User: The target is RNA polymerase subunit sigma-24 from Bacteroidia, and the binder is a 92-residue minibinder. Structures and outcomes here are all computed, a prediction model's view of the interface and not a lab result.
Target sequence: MTQEEFKLLFDNHFDSIRNYIYYRSRDEELATDIAQDSFMKLWEKNLDFDEKPLRSLLYKIAGDLFISKYRREKVAQKYLVKLEPAVDNHTPEDQLAYKELKTKYETALEELSEKQRTVFLMSRMEGLKYQEIADRLELSVKAVEKRMSYALSYLRNALGR
Starting binder sequence: MSKIEKLFEKYEEINKEYEELMKEVEENKDSEDEEIKDKISNKLASLLFEAQSVLINIYPYRDDNDEEKSEKAKEYRKQLREIIKKLEELLQ

Predicted structure:
């Protein structure tokens, strides 16, 4: 593909590929690095431009890079990384409420399996239809539905009672 | 589009979905159909999780050089807290 076609693919899909690895890893720097490497690997293949197959290939390249290089370490690092609270004029009560909410949210994410978390977040945060998720991840729609069902069942129990 | 602008768009989507879901909850408040109640509970849980995600990411935003976005973030944090509180109440 041409440089112009590659730039179009990058501009349209970089964020989606980064988000995919972020949902799996919960590590923003790792997600950025793997997304960049995935696009470089795609460029090196010198393929003809065809957006949907190339998009699916990007998810595969990114997933393979994540598994081969980074997956083994994901469990240990996330517990130690803090999201910094703002140094602004939030009241102490607002800060406490935020910390409690963030803890509940992060606990729910950690209790979901990597597979369940990824499909759930692609559906809810990016608004992707189940068929679109299935196409991008090379899964059946039934597999996507099963992962969503498990995630929703967990969240009902974790967030309601 | 900046990170904060993407979060503002996500809030607008959440708020629209919230309004639609609250109508659905009211329309079905007396339903005995377990399938309908399960579908509504799934929607409540999914939206709650999404609202929490957006609030967590908006919470630290501050830009002293952009008063309009800073005020918008302040307003959206307040509205997200109210949405979260209502969704939690409905899920108990």
């Amino acid at each position: 593909m041409t440089q112009e076609e590659f730039k179009l693919l990058f501009d349209n899909h970089f964020d989606s590929i980064r988000n995919y690895i972020y949902y799996r890893s919960r590590d923003e720097e790792l997600a950025t690095d793997i997304a960049q490497d995935s696009f470089m690997k795609l460029w090196e293949k010198n393929l003809d431009f065809d957006e949907k197959p190339l998009r699916s290939l990007l998810y595969k390249i990114a997933g393979d890079l994540f598994i081969s290089k980074y997956r083994r370490e994901k469990v240990a690092q996330k517990y130690l990384v803090k999201l910094e609270p703002a140094v602004d004029n939030h009241t102490p009560e607002d800060q406490l409420a935020y910390k409690e909410l963030k803890t509940k949210y992060e606990t729910a994410l950690e209790e979901l399996s990597e597979k369940q978390r990824t499909v759930f977040l692609m559906s809810r945060m990016e608004g992707l239809k189940y068929q679109e998720i299935a196409d991008r991840l090379e899964l059946s729609v039934k597999a996507v539905e099963k992962r969503m069902s498990y995630a929703l069942s967990y969240l009902r129990n974790a967030l309601g009672r | 589009m900046s990170k904060i602008e993407k979060l503002f768009e996500k809030y607008e989507e959440i708020n629209k979905e919230y309004e639609e879901l609250m109508k659905e909850v009211e329309e079905n408040k007396d339903s005995e159909d377990e399938e309908i109640k399960d579908k509504i509970s799934n929607k409540l849980a999914s939206l709650l999780f999404e609202a929490q995600s957006v609030l967590i990411n908006i919470y630290p935003y501050r830009d002293d050089n952009d008063e309009e976005k800073s005020e918008k973030a302040k307003e959206y944090r307040k509205q997200l807290r109210e949405i979260i509180k209502k969704l939690e109440e409905l899920l108990q």
The first mutant pairs two edits on binder helix 2, F49Y and I56L. F49 packs on the target's Y105, L109, F120, L121, L155 and L159. I56 packs on target Y98, L101, K102 and Y105, and its backbone hydrogen-bonds to Y98. Do these edits weaken or strengthen the predicted grip on the target?

Model: They weaken it, and by a large margin in the prediction. The model no longer places the binder with any confidence, so there are no new contacts to read. Tyrosine probably suits F49's mostly greasy surroundings poorly because it adds a polar hydroxyl, but the pair doesn't show how much I56L contributes. The starting design remains the best design so far.

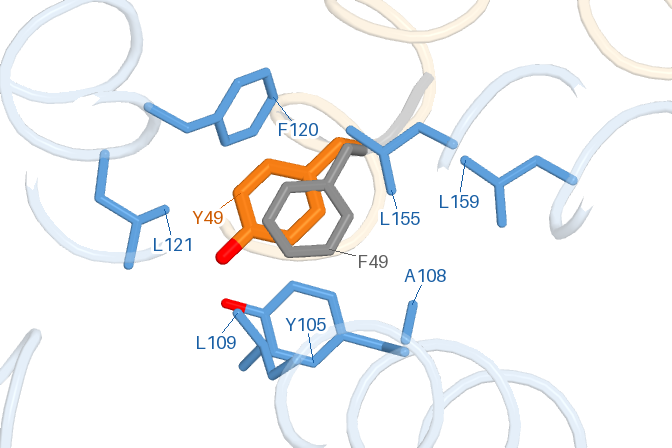
Close-up of F49Y laid onto the earlier design's pose, old side chain gray, new one orange, and target residues including Y105, L109, F120 and L121 in blue. Throughout, dashed lines are the polar contacts of just the one model drawn; the discussion ignores those that don't recur across predictions.

User: Next, S46V and S53H, also on helix 2. S46 packs on target F120 and R124 and hydrogen-bonds to R124; S53 packs on and hydrogen-bonds to target Y105. Can this pair be regarded as beneficial for engaging the target?

Model: Yes, the mutant is predicted to bind better, and both edits are carried forward. H53 keeps the hydrogen bond to Y105 and also packs on target M125. V46 still packs on R124 but gives up the hydrogen bond and the F120 contact. The larger histidine may supply the gain, though the two edits aren't separated here.

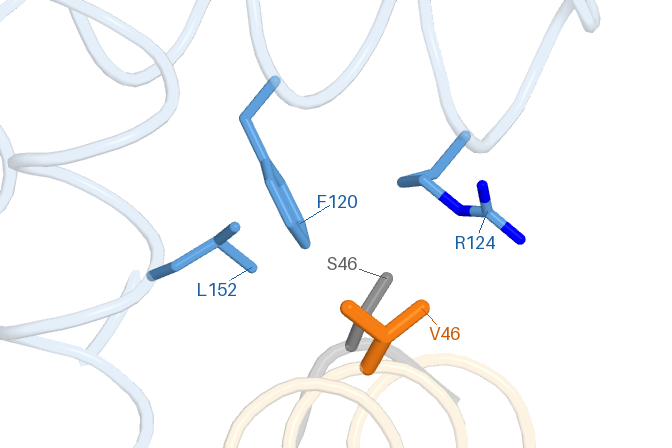
Close-up of S46V beside target residues F120, R124 and L152.

User: On that new best, take N42D and E88Q. N42, on helix 2, packs on target L152 and hydrogen-bonds to R156. E88, on helix 3, forms a salt bridge with target K104. Is this mutant better, worse or the same?

Model: About the same, by prediction, so the best design so far stands. D42 now has a salt bridge with R156, but the binder's D38 loses its own to that same arginine, which may be why little is gained. Q88 swaps the K104 salt bridge for a hydrogen bond to the backbone of target L159 and packing on G160.

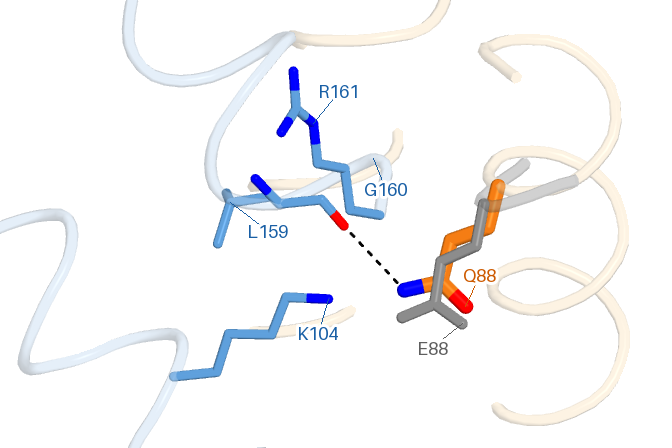
Close-up of E88Q beside target residues K104, L159, G160 and R161.

User: True or false: a mutant with E50T and I84Y would outperform the best design so far. E50, on helix 2, packs on target R124 and forms a salt bridge with it; I84, on helix 3, packs on target L101.

Model: False, it is predicted to underperform. T50 keeps only a hydrogen bond to R124, while Y84 still packs on L101. Elsewhere, the backbone hydrogen bonds from I56 to Y98 and from Y59 to H90 disappear. Losing the negative charge opposite R124 is a likely part of the cost, but I84Y can't be cleared. Neither edit is kept.

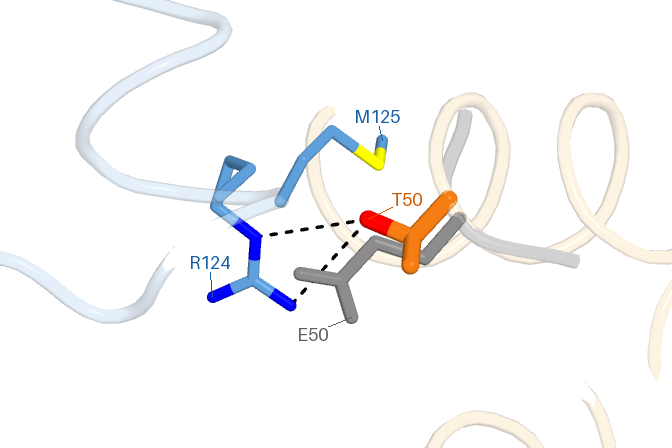
Close-up of E50T beside target residues R124 and M125.

User: If the binder carried E50T with N42D instead, would binding get stronger? The starting contacts are unchanged: E50 on R124, N42 on L152 and R156.

Model: No, it is predicted to weaken. T50 again has just a hydrogen bond to R124. D42 gains a salt bridge with R156 but no longer packs on L152, and F49 loses contact with target L121 and M125. N42D was about neutral beside E88Q, so suspicion falls on E50T, in keeping with the lost charge. The best design is unchanged.

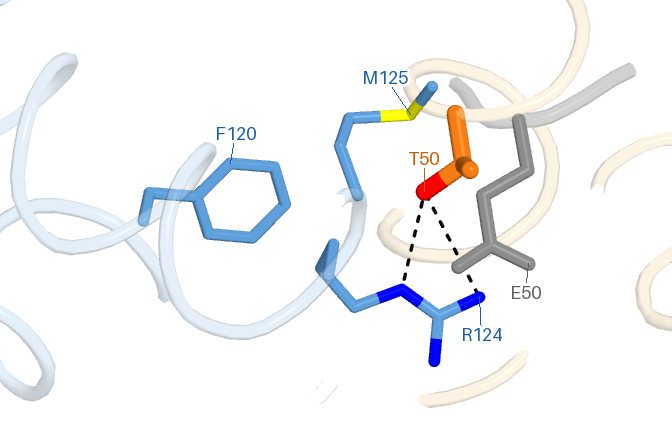
Close-up of E50T, here paired with N42D, beside target residues F120, R124 and M125.

User: What's the verdict on I56R with Q92R? I56 still packs on target Y98, L101, K102 and Y105, with its backbone bonded to Y98. Q92, at the binder's C-terminal end, makes only marginal contact with target G160 and R161.

Model: Unfavorable: binding is predicted to be far weaker, and the model finds no trustworthy placement for the binder. I56R puts a positive charge where a greasy side chain sat, close to the target's own positive K102, which probably hurts. Q92R's share is unknown. Both edits are dropped.

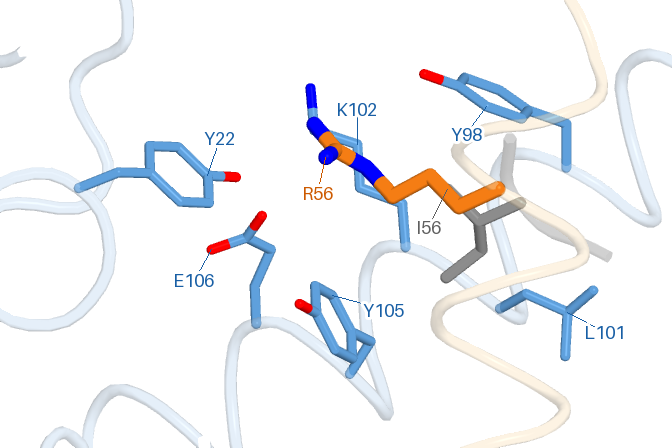
Close-up of I56R beside target residues including Y98, L101, K102 and Y105.

User: And a gentler change at that position, I56V, together with R62K? R62 sits in a loop and has no steady target contact. Does the mutant grip more weakly or more strongly?

Model: Far more weakly, according to the prediction, so the best design stays. V56 keeps K102 and Y105 but loses Y98 and L101, including the backbone hydrogen bond to Y98. K62 packs on target H90, yet Y59 and R77 both lose contacts there. Valine is smaller than isoleucine, which may matter, but these contacts don't settle which edit is to blame.

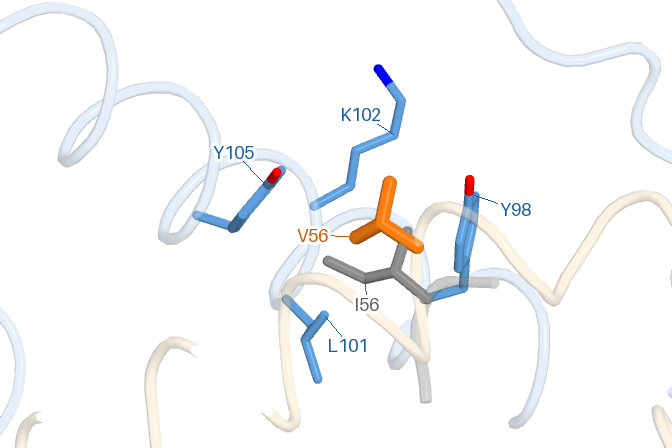
Close-up of I56V beside target residues Y98, L101, K102 and Y105.

User: Can F49L with Q92Y be regarded as beneficial? F49 now packs on target Y105, L109, F120, L121, M125 and L159, and Q92 is still marginal.

Model: No, it is predicted to be strongly detrimental, again with no dependable pose. Leucine is greasy but smaller than phenylalanine and has no aromatic ring, so it probably fills this site less well. Q92Y remains an untested partner, and neither edit is kept.

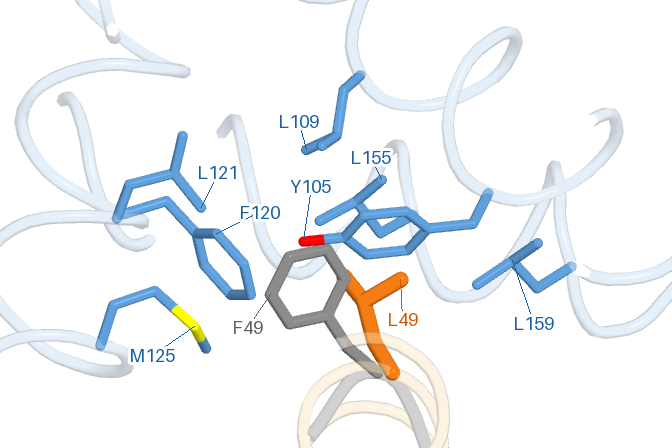
Close-up of F49L beside target residues including Y105, L109, F120, L121 and M125.

User: Now Q52M, on helix 2, with E88Q returning on helix 3. Q52 packs only on target L101, and E88 has its salt bridge with K104. Better, worse or the same?

Model: Better, by prediction, and both edits are carried forward. M52 packs on L101, K104, Y105 and L159. Q88 again trades the salt bridge for a hydrogen bond to L159's backbone and packing on G160. Since E88Q was about neutral beside N42D, the longer, greasier methionine is the likelier contributor, though it isn't tested alone.

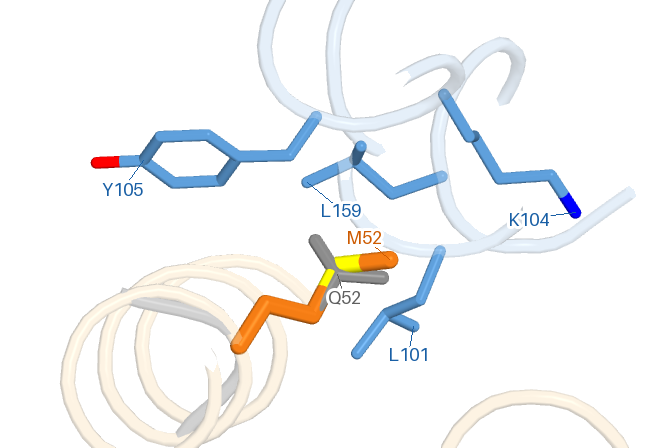
Close-up of Q52M beside target residues L101, K104, Y105 and L159.

User: True or false: D38E with V46I would outperform this new best. D38 forms a salt bridge with target R156, and V46 packs on R124; both are on helix 2.

Model: False, the two are predicted to tie roughly. E38 finds no steady partner, while I46 packs on L152 as well as R124. The bulkier isoleucine may offset the lost salt bridge. The best design stays as it was.

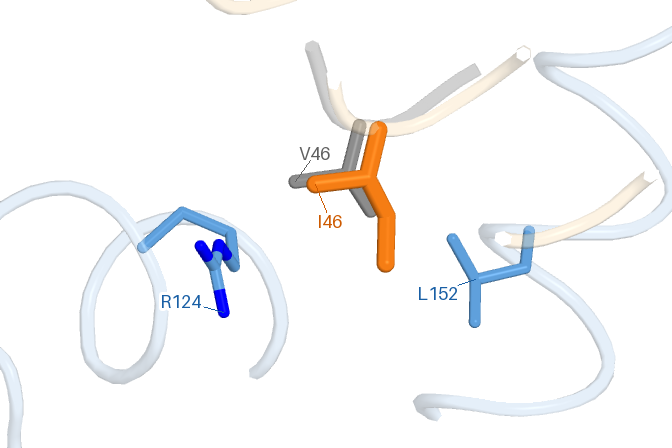
Close-up of V46I beside target residues R124 and L152.

User: If the binder carried V46S and I56V, would it bind more strongly? V46 packs on R124; I56 packs on Y98, K102 and Y105 and keeps its backbone bond to Y98.

Model: No, binding is predicted to stay about the same, and the edits aren't adopted. S46 packs on F120 and hydrogen-bonds to R124. V56 keeps the backbone bond to Y98 and its packing on K102 and Y105. Valine therefore seems tolerable here, perhaps because it is still greasy, so the heavy loss alongside R62K can't be pinned on I56V alone.

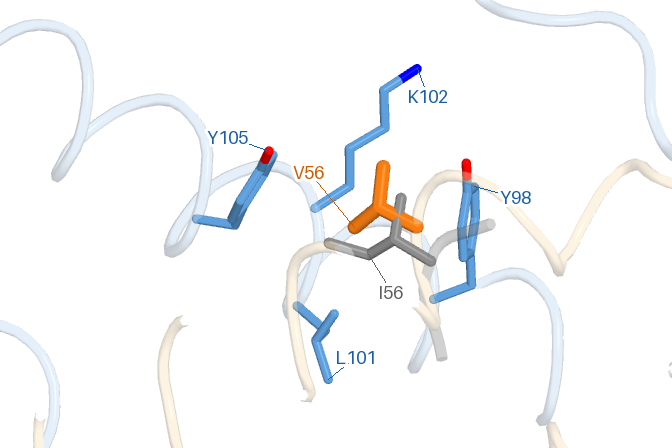
Close-up of I56V, here paired with V46S, beside target residues Y98, L101, K102 and Y105.

User: What's the verdict on F49V with H53I? F49 has its six target partners, and H53 packs on Y105 and M125 and hydrogen-bonds to Y105.

Model: Unfavorable, with far weaker predicted binding. V49 touches only F120, L155 and L159, losing Y105, L109, L121 and M125. I53 still packs on Y105 and M125 but can't replace the hydrogen bond. Valine's small size is a likely cause, with H53I possibly adding to it. The best design is unchanged.

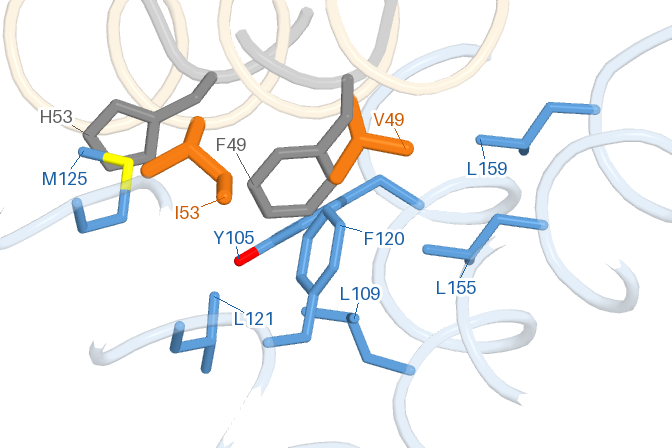
Close-up of F49V and H53I beside target residues including Y105, L109, F120, L121 and M125.

User: Do M52R and H53Y weaken or strengthen the grip? M52 packs on L101, K104, Y105 and L159, and H53 has the contacts just described.

Model: They weaken it greatly in the prediction, and the binder's placement becomes unreliable. R52 would bring a positive charge near the target's positive K104 and give up a greasy side chain, a plausible reason for the loss. H53Y can't be judged separately. Neither is kept.

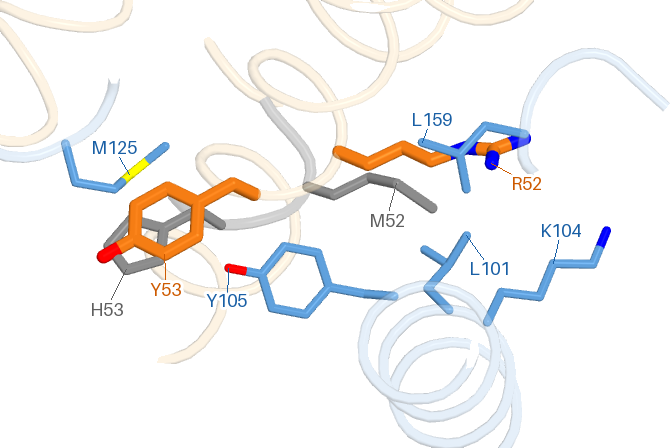
Close-up of M52R and H53Y beside target residues L101, K104, Y105, M125 and L159.

User: Can D38W with A45H be regarded as beneficial? On helix 2, D38 holds its salt bridge with R156, and A45 packs on the same arginine.

Model: No, it is predicted to be strongly detrimental. W38 packs on R156 without the salt bridge, and H45 packs on R156 and L159. Meanwhile S41 loses R156, F49 loses M125, and I56 loses its backbone bond to Y98. Two much bulkier side chains may be disturbing their neighbors. The best design stays.

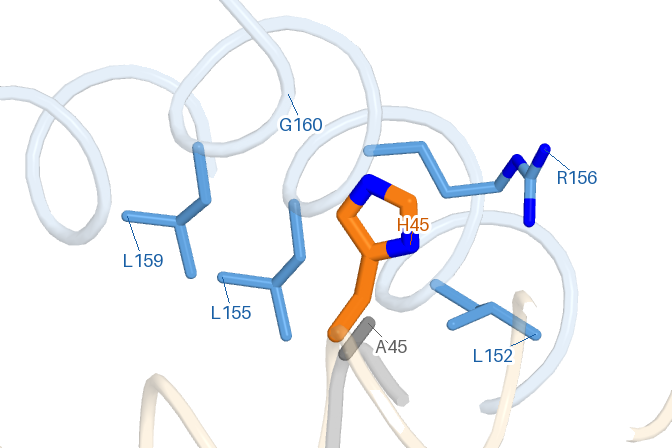
Close-up of A45H beside target residues L152, L155, R156, L159 and G160.

User: Then S41A and Y59H, both on helix 2. S41 packs on R156. Y59 packs on V87, H90 and Y98, its backbone bonds to H90, and its side chain bonds to the backbone of D94 and Q95. Better, worse or the same?

Model: About the same, by prediction, so neither edit is adopted. A41 still packs on R156. H59 keeps only Y98, but the binder's R62 now packs on and hydrogen-bonds to H90, which may compensate in part. The contacts don't fully explain the tie.

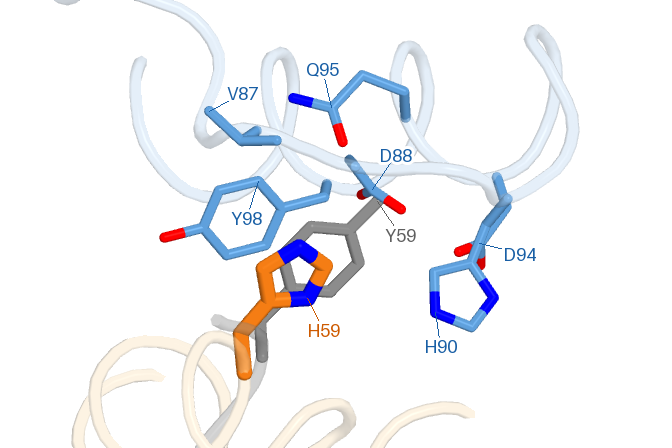
Close-up of Y59H beside target residues V87, D88, H90, D94, Q95 and Y98.

User: Which design ends up as the overall best, and what does this target want from a binder?

Model: The best is the start plus S46V, S53H, Q52M and E88Q, predicted to bind far better than the start.
Final binder sequence: MSKIEKLFEKYEEINKEYEELMKEVEENKDSEDEEIKDKISNKLAVLLFEAMHVLINIYPYRDDNDEEKSEKAKEYRKQLREIIKKLQELLQ

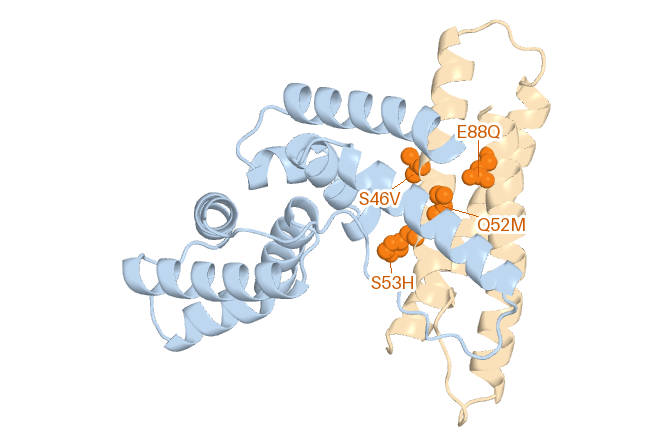
The whole final complex, target pale blue and binder pale orange, with the side chains that differ from the start as orange spheres.

The predictions favor a binder whose helix 2 carries the interface. Position 49 wants phenylalanine, to fill the greasy site around Y105, L109, F120 and L121: tyrosine, leucine and valine all came out far worse, though each had a partner edit. Position 56 wants a greasy side chain; arginine fared badly, and valine gave mixed results. Position 52 favors a long, greasy side chain such as methionine, and position 53 favors histidine, which both packs on and hydrogen-bonds to Y105. Position 50 favors glutamate, whose negative charge pairs with R124.

Other positions look more forgiving. Position 46 accepts serine, valine or isoleucine, 42 accepts asparagine or perhaps aspartate, and 88 accepts glutamine. Position 38 tolerates aspartate or glutamate. What to avoid is positive charge near K102 and K104, shrinking or adding polarity at 49, and probably bulk at 38 and 45. Because every edit was tried in a pair, these remain leanings, not proofs.